The target is Calpastatin, or possibly a single domain of it.

Target sequence: MSDRHDLQRFVSAQETVWQQVIAELRSGHKRTHWMWFVFPQLQGLGHSAMARRYAISGLDEATAYLEHELLGSRLKTCCEIVNSLEGASVAQVFGHPDDLKFHSSMTLFAHVAGEQSPYQAALIKYFNGQEDAQTLRLLKQ

Starting minibinder sequence: MLSEEEKREKIKQATKEYVEDLIRATAEFKTRMSIVENGEETPFTSKVVEDMFIESLKDARIKFIYEVKEILEN

Predicted complex (target, then binder):
């Protein structure tokens, strides 16, 4: 089984915009539309075609995502850039509703990567250590 | 608490940002659709490009409505 989750959909989408993603995150202001496939969420949170296309089906896929050499390193890089920003809230960086997507994405990947991860650090820095309740509810199903 | 003049100026700025978001979403759509129509290499079908555009417009509207509500409630 080479890619049973079709993680290639993320690789392909990110390839078109990767330098722009990094530039926007480093500036502290997201300006273009890439949230769905750069900070993916657990299935069940979004109802749009894009949200469903890039939804993470569960912990098995989230684990595979983090273990993927390219995708795992890219998510870590993006998260570390966001964690390095000073003087900005996630609402200022991402805008509403993308700030909520960031919260849910960091909650999902912190569950997989654990307390020493940059994803947990993001929850601590930006959300007072609070996990996204909707993501937690869906993980219990 | 914001004065009426402060509210008006903040709404003007939010409106400008909304228009800029729409212009940017349209430019992204045109670029991506041109790549598809010209047969150039892309991971996106025309349907996916359309879905990206539609959701970008919805997100811009949600952001604008949220910002205006915050301004008016201060």
């Amino acid at each position: 089984m080479s890619d049973r989750h079709d993680l290639q959909r993320f690789v392909s989408a990110q390839e078109t915009v990767w330098q722009q993603v990094i530039a926007e995150l480093r500036s502290g202001h997201k300006r273009t539309h890439w949230m769905w496939f750069v900070f993916p969420q657990l299935q069940g949170l979004g109802h749009s075609a894009m949200a469903r296309r890039y939804a993470i089906s569960g912990l098995d896929e989230a684990t595979a995502y983090l273990e993927h050499e390219l995708l795992g390193s890219r998510l870590k890089t993006c998260c570390e850039i966001v964690n390095s920003l000073e003087g900005a809230s996630v609402a200022q960086v991402f805008g509403h509703p993308d700030d909520l997507k960031f919260h849910s994405s960091m909650t999902l990947f912190a569950h997989v990567a654990g307390e020493q991860s940059p994803y947990q650090a993001a929850l601590i820095k930006y959300f007072n250590g609070q996990e996204d309740a909707q993501t937690l509810r869906l993980l219990k199903q | 608490m914001l004065s009426e003049e402060e509210k008006r100026e903040k709404i003007k700025q939010a409106t400008k940002e909304y228009v800029e978001d729409l212009i940017r979403a349209t430019a992204e759509f045109k670029t991506r659709m041109s790549i598809v129509e010209n047969g150039e290499e892309t991971p996106f079908t025309s349907k996916v490009v359309e879905d990206m555009f539609i959701e970008s417009l919805k997100d811009a509207r949600i952001k604008f409505i949220y910002e205006v509500k915050e301004i008016l409630e201060n």

All structures and binding outcomes described here are predictions from a computer model, not measurements.

The first step mutates Y66→R in the binder's second helix, and the calculation is essentially indifferent to it. The tyrosine rests against H96 in a target loop, and the arginine keeps that contact while adding a hydrogen bond to it. Elsewhere, binder F44 gains contact with target F37, and binder I62 loses its contact with target P97. These changes may offset one another, and the starting sequence remains the working design.

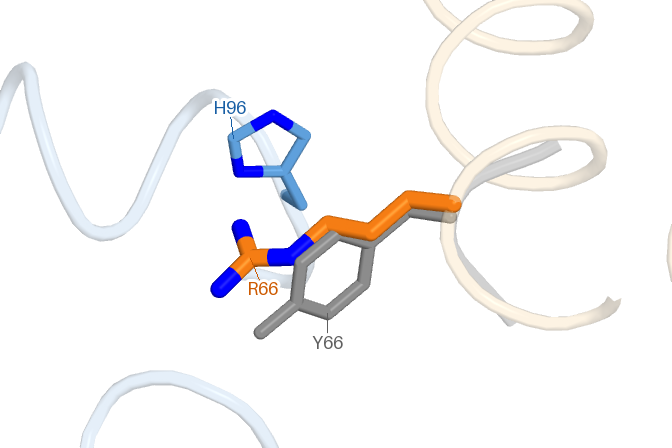
Y66→R beside target H96, with the old side chain in gray, the new one in orange and target residues in blue. Here and below, any dashes link polar atoms that lie close in one sampled model; the discussion ignores those that don't recur across predictions.

Step 2, F44→Q, is strongly disfavored by the calculation. F44 lies in the loop between the binder's two helices and leans on A13 in a target helix. With glutamine there, the model finds no reliable placement for the binder, so there are no new contacts to compare. A large nonpolar ring is well suited to covering an alanine, and a flexible polar amide is probably a poor substitute. The phenylalanine stays.

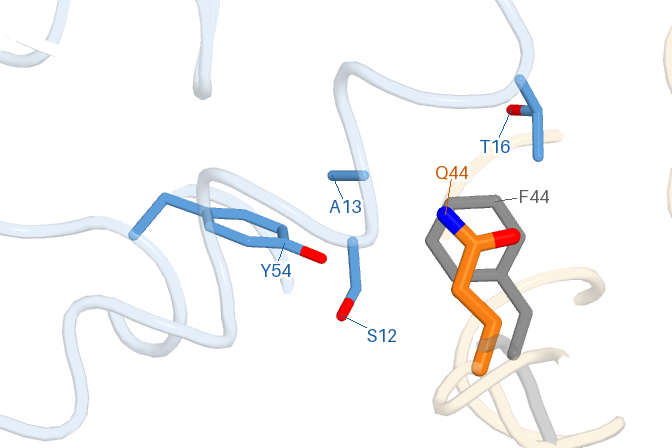
F44→Q, shown with target S12, A13, T16 and Y54.

In step 3, I62→E in the second helix ranks better. The isoleucine sits against target P97, whereas the glutamate only grazes H96 and P97 in this structure, so the immediate contacts do not explain the gain. In later models of designs carrying it, E62 hydrogen-bonds to target H96, which suggests that a polar group suits this edge of the interface. E62 enters the working design.

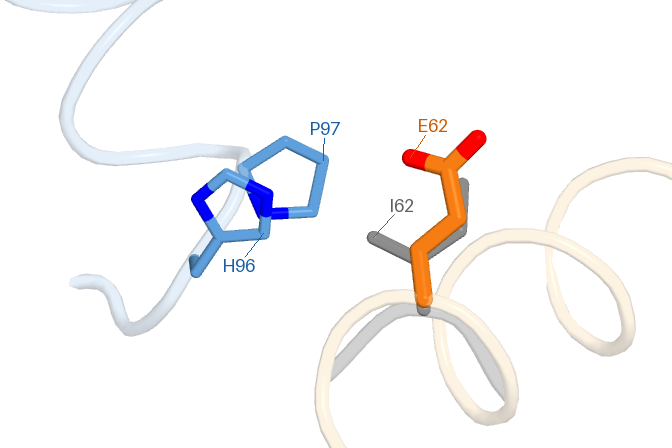
I62→E near target H96 and P97.

Step 4 shortens an acidic side chain in the second helix, E55→D, and is computed to be highly favorable. The glutamate hydrogen-bonds to target W36 and S48, lies against W36 and forms a salt bridge with target K101. The aspartate gives up the salt bridge, but keeps both hydrogen bonds and the W36 contact, and also nestles against target M50. A likely reading is that a carboxylate held one carbon closer to the helix fits this site more snugly, and that the fit matters more than reaching the lysine. The mutation is carried forward.

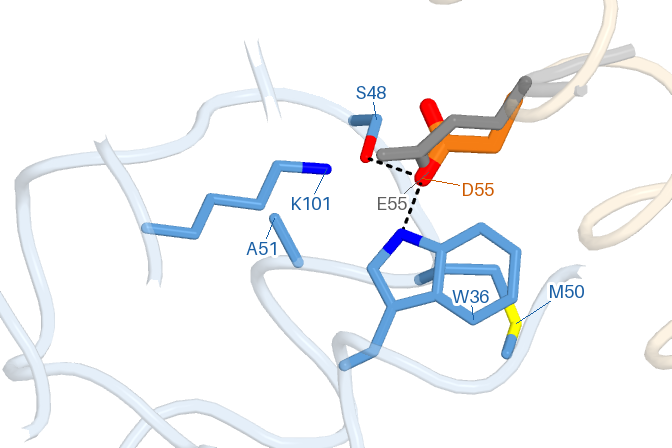
E55→D among target W36, S48, M50, A51 and K101.

Step 5 makes R24→I in the first helix, which is expected to help. The arginine places its positive charge close to that of target R31. Isoleucine removes this pairing and settles against target T32. Binder E28 also gains a hydrogen bond to the backbone of target H33, while binder D55 loses its bond to target W36. Relief of charge repulsion, together with a compact nonpolar contact, plausibly accounts for the improvement. The working design now carries I24, D55 and E62.

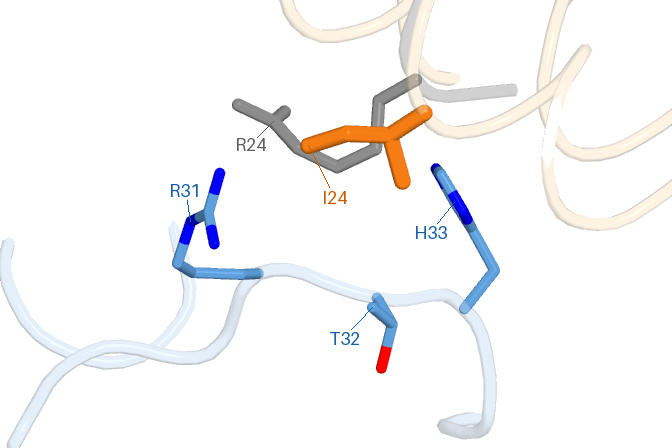
R24→I facing target R31, T32 and H33.

With S56→Y in the second helix, step 6 ranks far worse. The small serine lies against target H33. Tyrosine keeps that contact and reaches the backbone of target R31 with a hydrogen bond, but its neighbors in the binder give ground: I24 comes away from target T32, and E28 loses a hydrogen bond and its close contact with H33. The bulky ring appears to crowd the first helix off this target loop, at a cost the new bond cannot repay. S56 is retained.

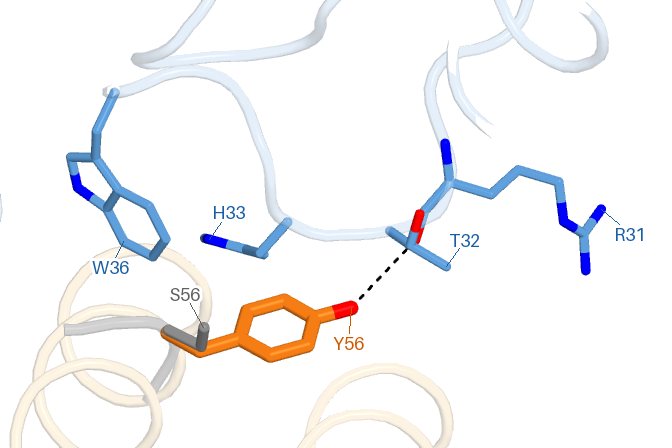
S56→Y, shown with target R31, T32, H33 and W36.

The calculation strongly disfavors step 7, K63→L, also in the second helix. Both side chains touch target H96, but with leucine the adjacent binder residue E62 no longer hydrogen-bonds to that histidine. New contacts farther away, a hydrogen bond from binder D21 to target H33 and contact between binder M52 and target F37, do not compensate. The lysine may help to position E62 or balance the acidic residues nearby, although the contacts only partly explain so large a drop. The mutation is not kept.

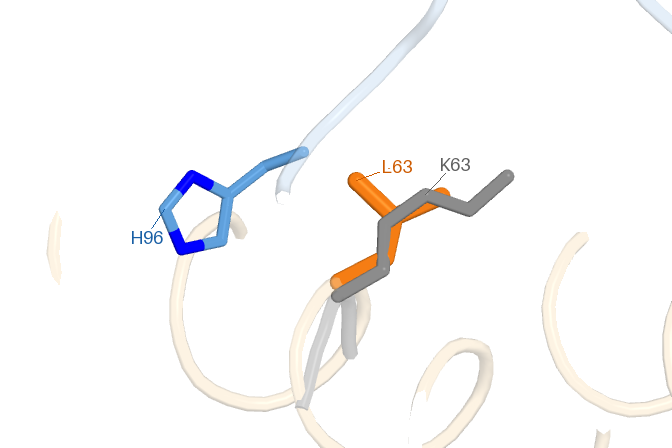
K63→L next to target H96.

Step 8, Y66→K, leaves the ranking about where it was. Lysine lies against target H96 as the tyrosine does. Binder D55 trades a hydrogen bond to the backbone of target M50 for one to target W36, and binder E62 slips off target P97. Taken with the arginine variant, this suggests that an aromatic ring is dispensable here, since a long basic side chain serves about equally well. The working design keeps Y66.

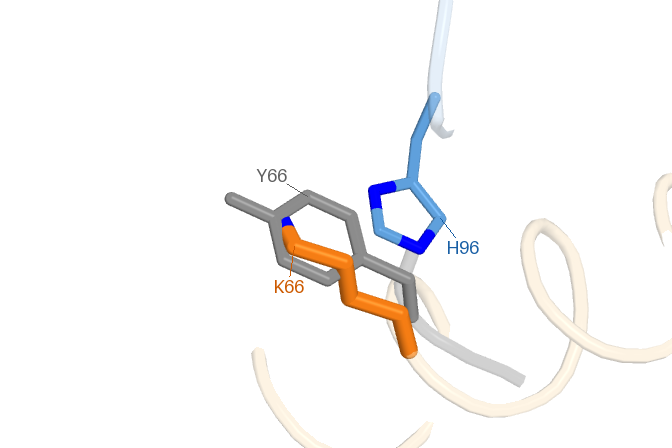
Y66→K alongside target H96.

In step 9, D55→L is computed to be very unfavorable. In the working design, the aspartate fits against target W36 and M50 and hydrogen-bonds to target S48 and the M50 backbone. The leucine variant yields no trustworthy bound arrangement. Leucine is branched like aspartate and not much larger, but it cannot accept hydrogen bonds, so the site seems to need polar partners despite its nonpolar tryptophan and methionine. D55 remains in place.

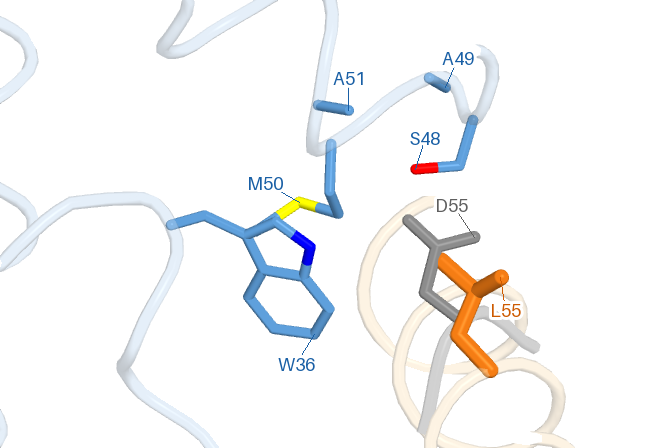
D55→L, shown with target W36, S48, A49, M50 and A51.

Step 10 introduces D21→Q in the first helix, and the calculation shows no clear preference. The aspartate makes only glancing contact with target H33, while the longer glutamine hydrogen-bonds to both H33 and the backbone of target R31. The contacts alone would suggest a gain and do not explain its absence. Hydrogen bonds at the rim of an interface may simply replace equally good ones to water. The working design is unchanged.

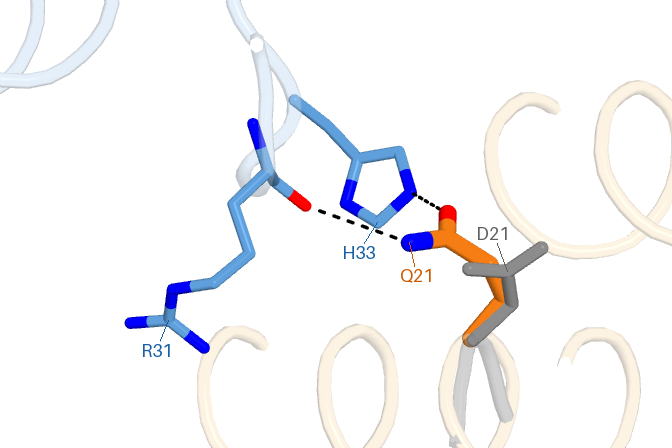
D21→Q near target R31 and H33.

Removing the loop side chain with F44→G, in step 11, is expected to hurt substantially. The phenylalanine covers target A13 and T16 in the working design, whereas glycine holds no lasting contact with the target. Binder P43 also loses its contacts with target S12 and T16, and binder M52 separates from target W36. Along with the glutamine result, this points to the ring as an anchor for the whole loop, and the flexibility of glycine may add to the damage. F44 is again retained.

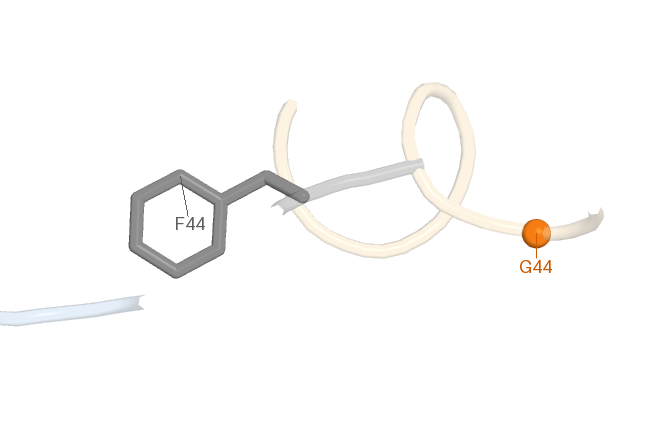
F44→G, with the old binder laid onto the new pose and no target residue close enough to be drawn.

Step 12, Y66→E, ranks worse. Glutamate still touches target H96, and binder D55 switches its hydrogen bond from the target M50 backbone to target W36, just as it does in the neutral lysine variant. The contacts therefore do not account for the decline. Since tyrosine, arginine and lysine are all tolerated, negative charge is the likely cause, perhaps because it lies one helical turn from the binder's own E62 and near a part of the target that includes D98. The mutation is discarded.

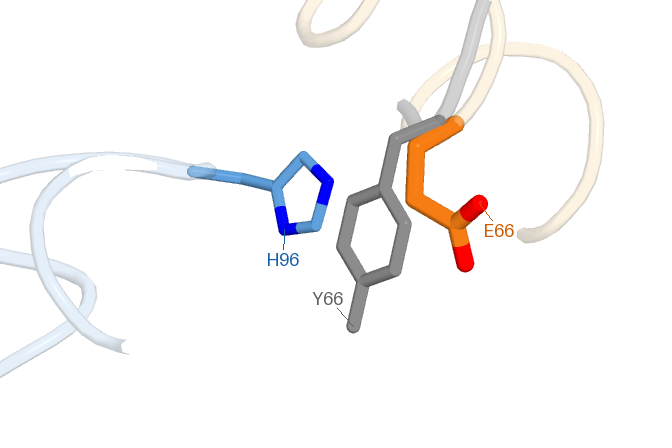
Y66→E beside target H96.

In step 13, E28→N in the first helix is heavily disfavored by the calculation. The glutamate lies across target T32 and H33 and hydrogen-bonds to both the side chain and the backbone of H33. Asparagine keeps no stable contact with the target, and binder D59 also loses touch with target P97. Although polar, the shorter, uncharged side chain probably cannot reach the loop and engage it in the same way. E28 stays in the working design.

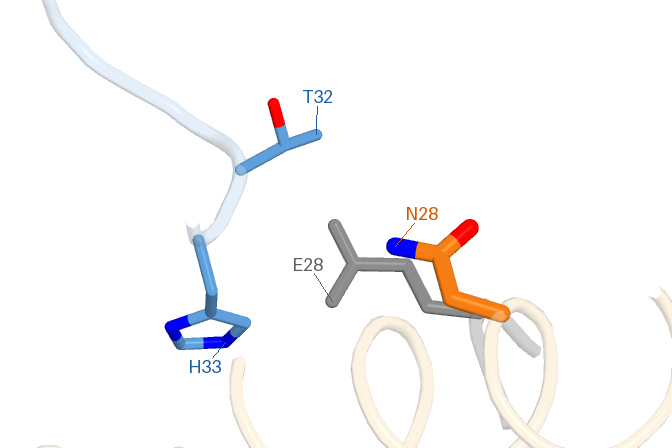
E28→N, shown with target T32 and H33.

Step 14 lengthens an acid in the second helix, D51→E, and ranks about the same. Either residue rests on target A49 and M50 and forms a salt bridge with target R53, and in the variant binder D55 regains its hydrogen bond to target W36. Unlike position 55, this site appears insensitive to one extra carbon, perhaps because the flexible arginine can meet either carboxylate. The aspartate is kept.

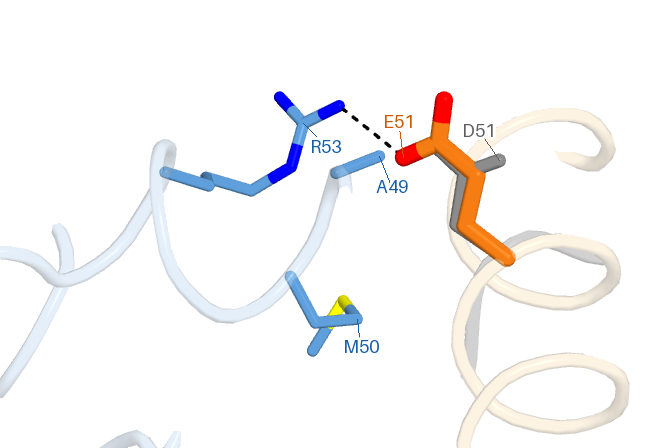
D51→E with target A49, M50 and R53.

For step 15, E28→M is computed to be unfavorable. Methionine preserves the contact with target T32 but loses all of the glutamate's interactions with target H33, and binder M52 comes off target W36. The penalty is smaller than with asparagine. The two results together suggest that a long side chain retains part of the benefit by reaching T32, while the carboxylate is needed to hold H33. The mutation is not adopted.

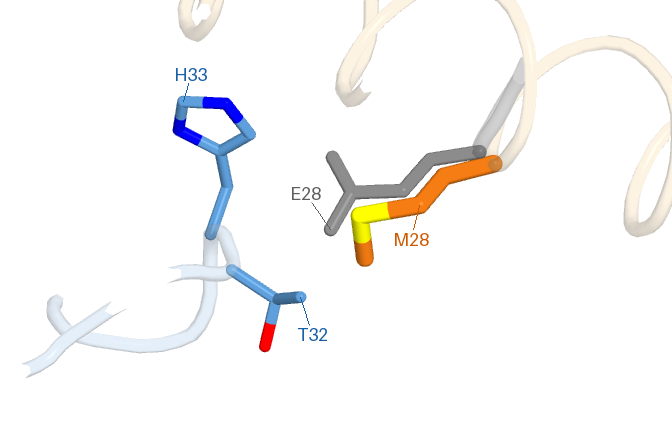
E28→M facing target T32 and H33.

Step 16, I24→M, is expected to hurt. Isoleucine sits firmly against target T32, but methionine only brushes R31 and T32, and the return of the hydrogen bond between binder D55 and target W36 does not make up the difference. Neither residue is charged, so avoiding repulsion from R31 seems to be only part of what this position needs. The compact, branched shape of isoleucine probably matters as well, and I24 is retained.

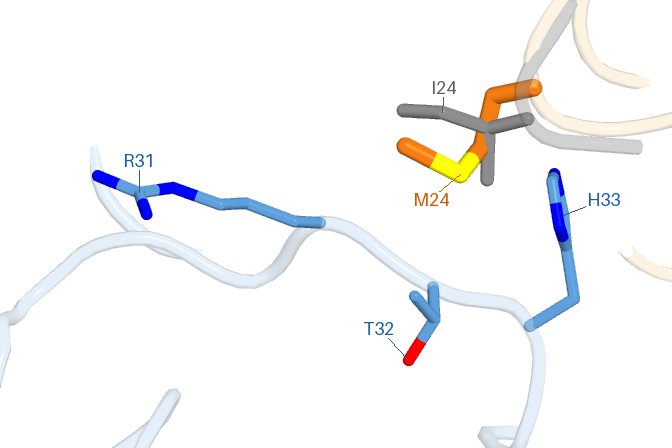
I24→M near target R31, T32 and H33.

Step 17 makes A25→L in the first helix, with no appreciable effect on the ranking. Alanine and leucine alike only skim target H33. The added bulk finds no new target surface to cover, which is consistent with a position at the margin of the interface. The working design keeps A25.

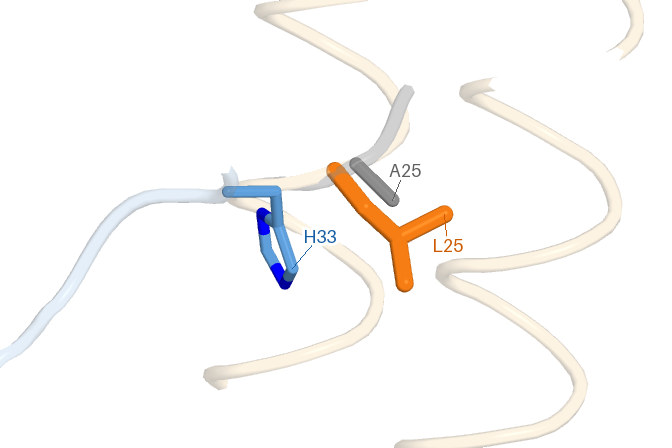
A25→L close to target H33.

The best design overall is the one reached in step 5, combining R24→I, E55→D and I62→E. It ranks far better than the starting binder, and its interface is predicted with confidence.

Final binder sequence: MLSEEEKREKIKQATKEYVEDLIIATAEFKTRMSIVENGEETPFTSKVVEDMFIDSLKDAREKFIYEVKEILEN

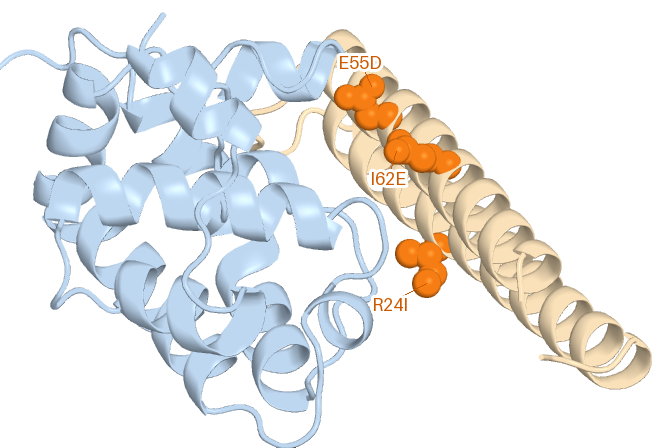
The whole final complex, with the target in pale blue, the binder in pale orange and the side chains that differ from the start as orange spheres.

Against this target, the predictions favor a short acidic residue at binder position 55, where aspartate fits against target W36 and M50 and hydrogen-bonds to S48 and the M50 backbone. They favor a large nonpolar ring at loop position 44, covering target A13 and T16 with P43 beside it. At the target loop spanning R31 to H33, the preferred binder residues are a compact, branched hydrophobe at 24, a glutamate at 28 with the length and polarity to engage H33, and a small residue at 56. Near target H96 and P97, glutamate is preferred to isoleucine at 62, and lysine to leucine at 63.

Other binder positions are more permissive in the calculations. Either acid at 51 pairs with target R53, position 66 accepts tyrosine, arginine or lysine, and neither extra hydrogen bonds at 21 nor extra bulk at 25 brings a predicted gain. Binder V48, M52 and D59 also contact the target, the last through a salt bridge with K101, but they are not varied here. The predictions argue against a positive charge facing target R31, a bulky ring at 56, an acid at 66, loss of the ring at 44, and replacement of the carboxylates at 28 and 55 with uncharged side chains.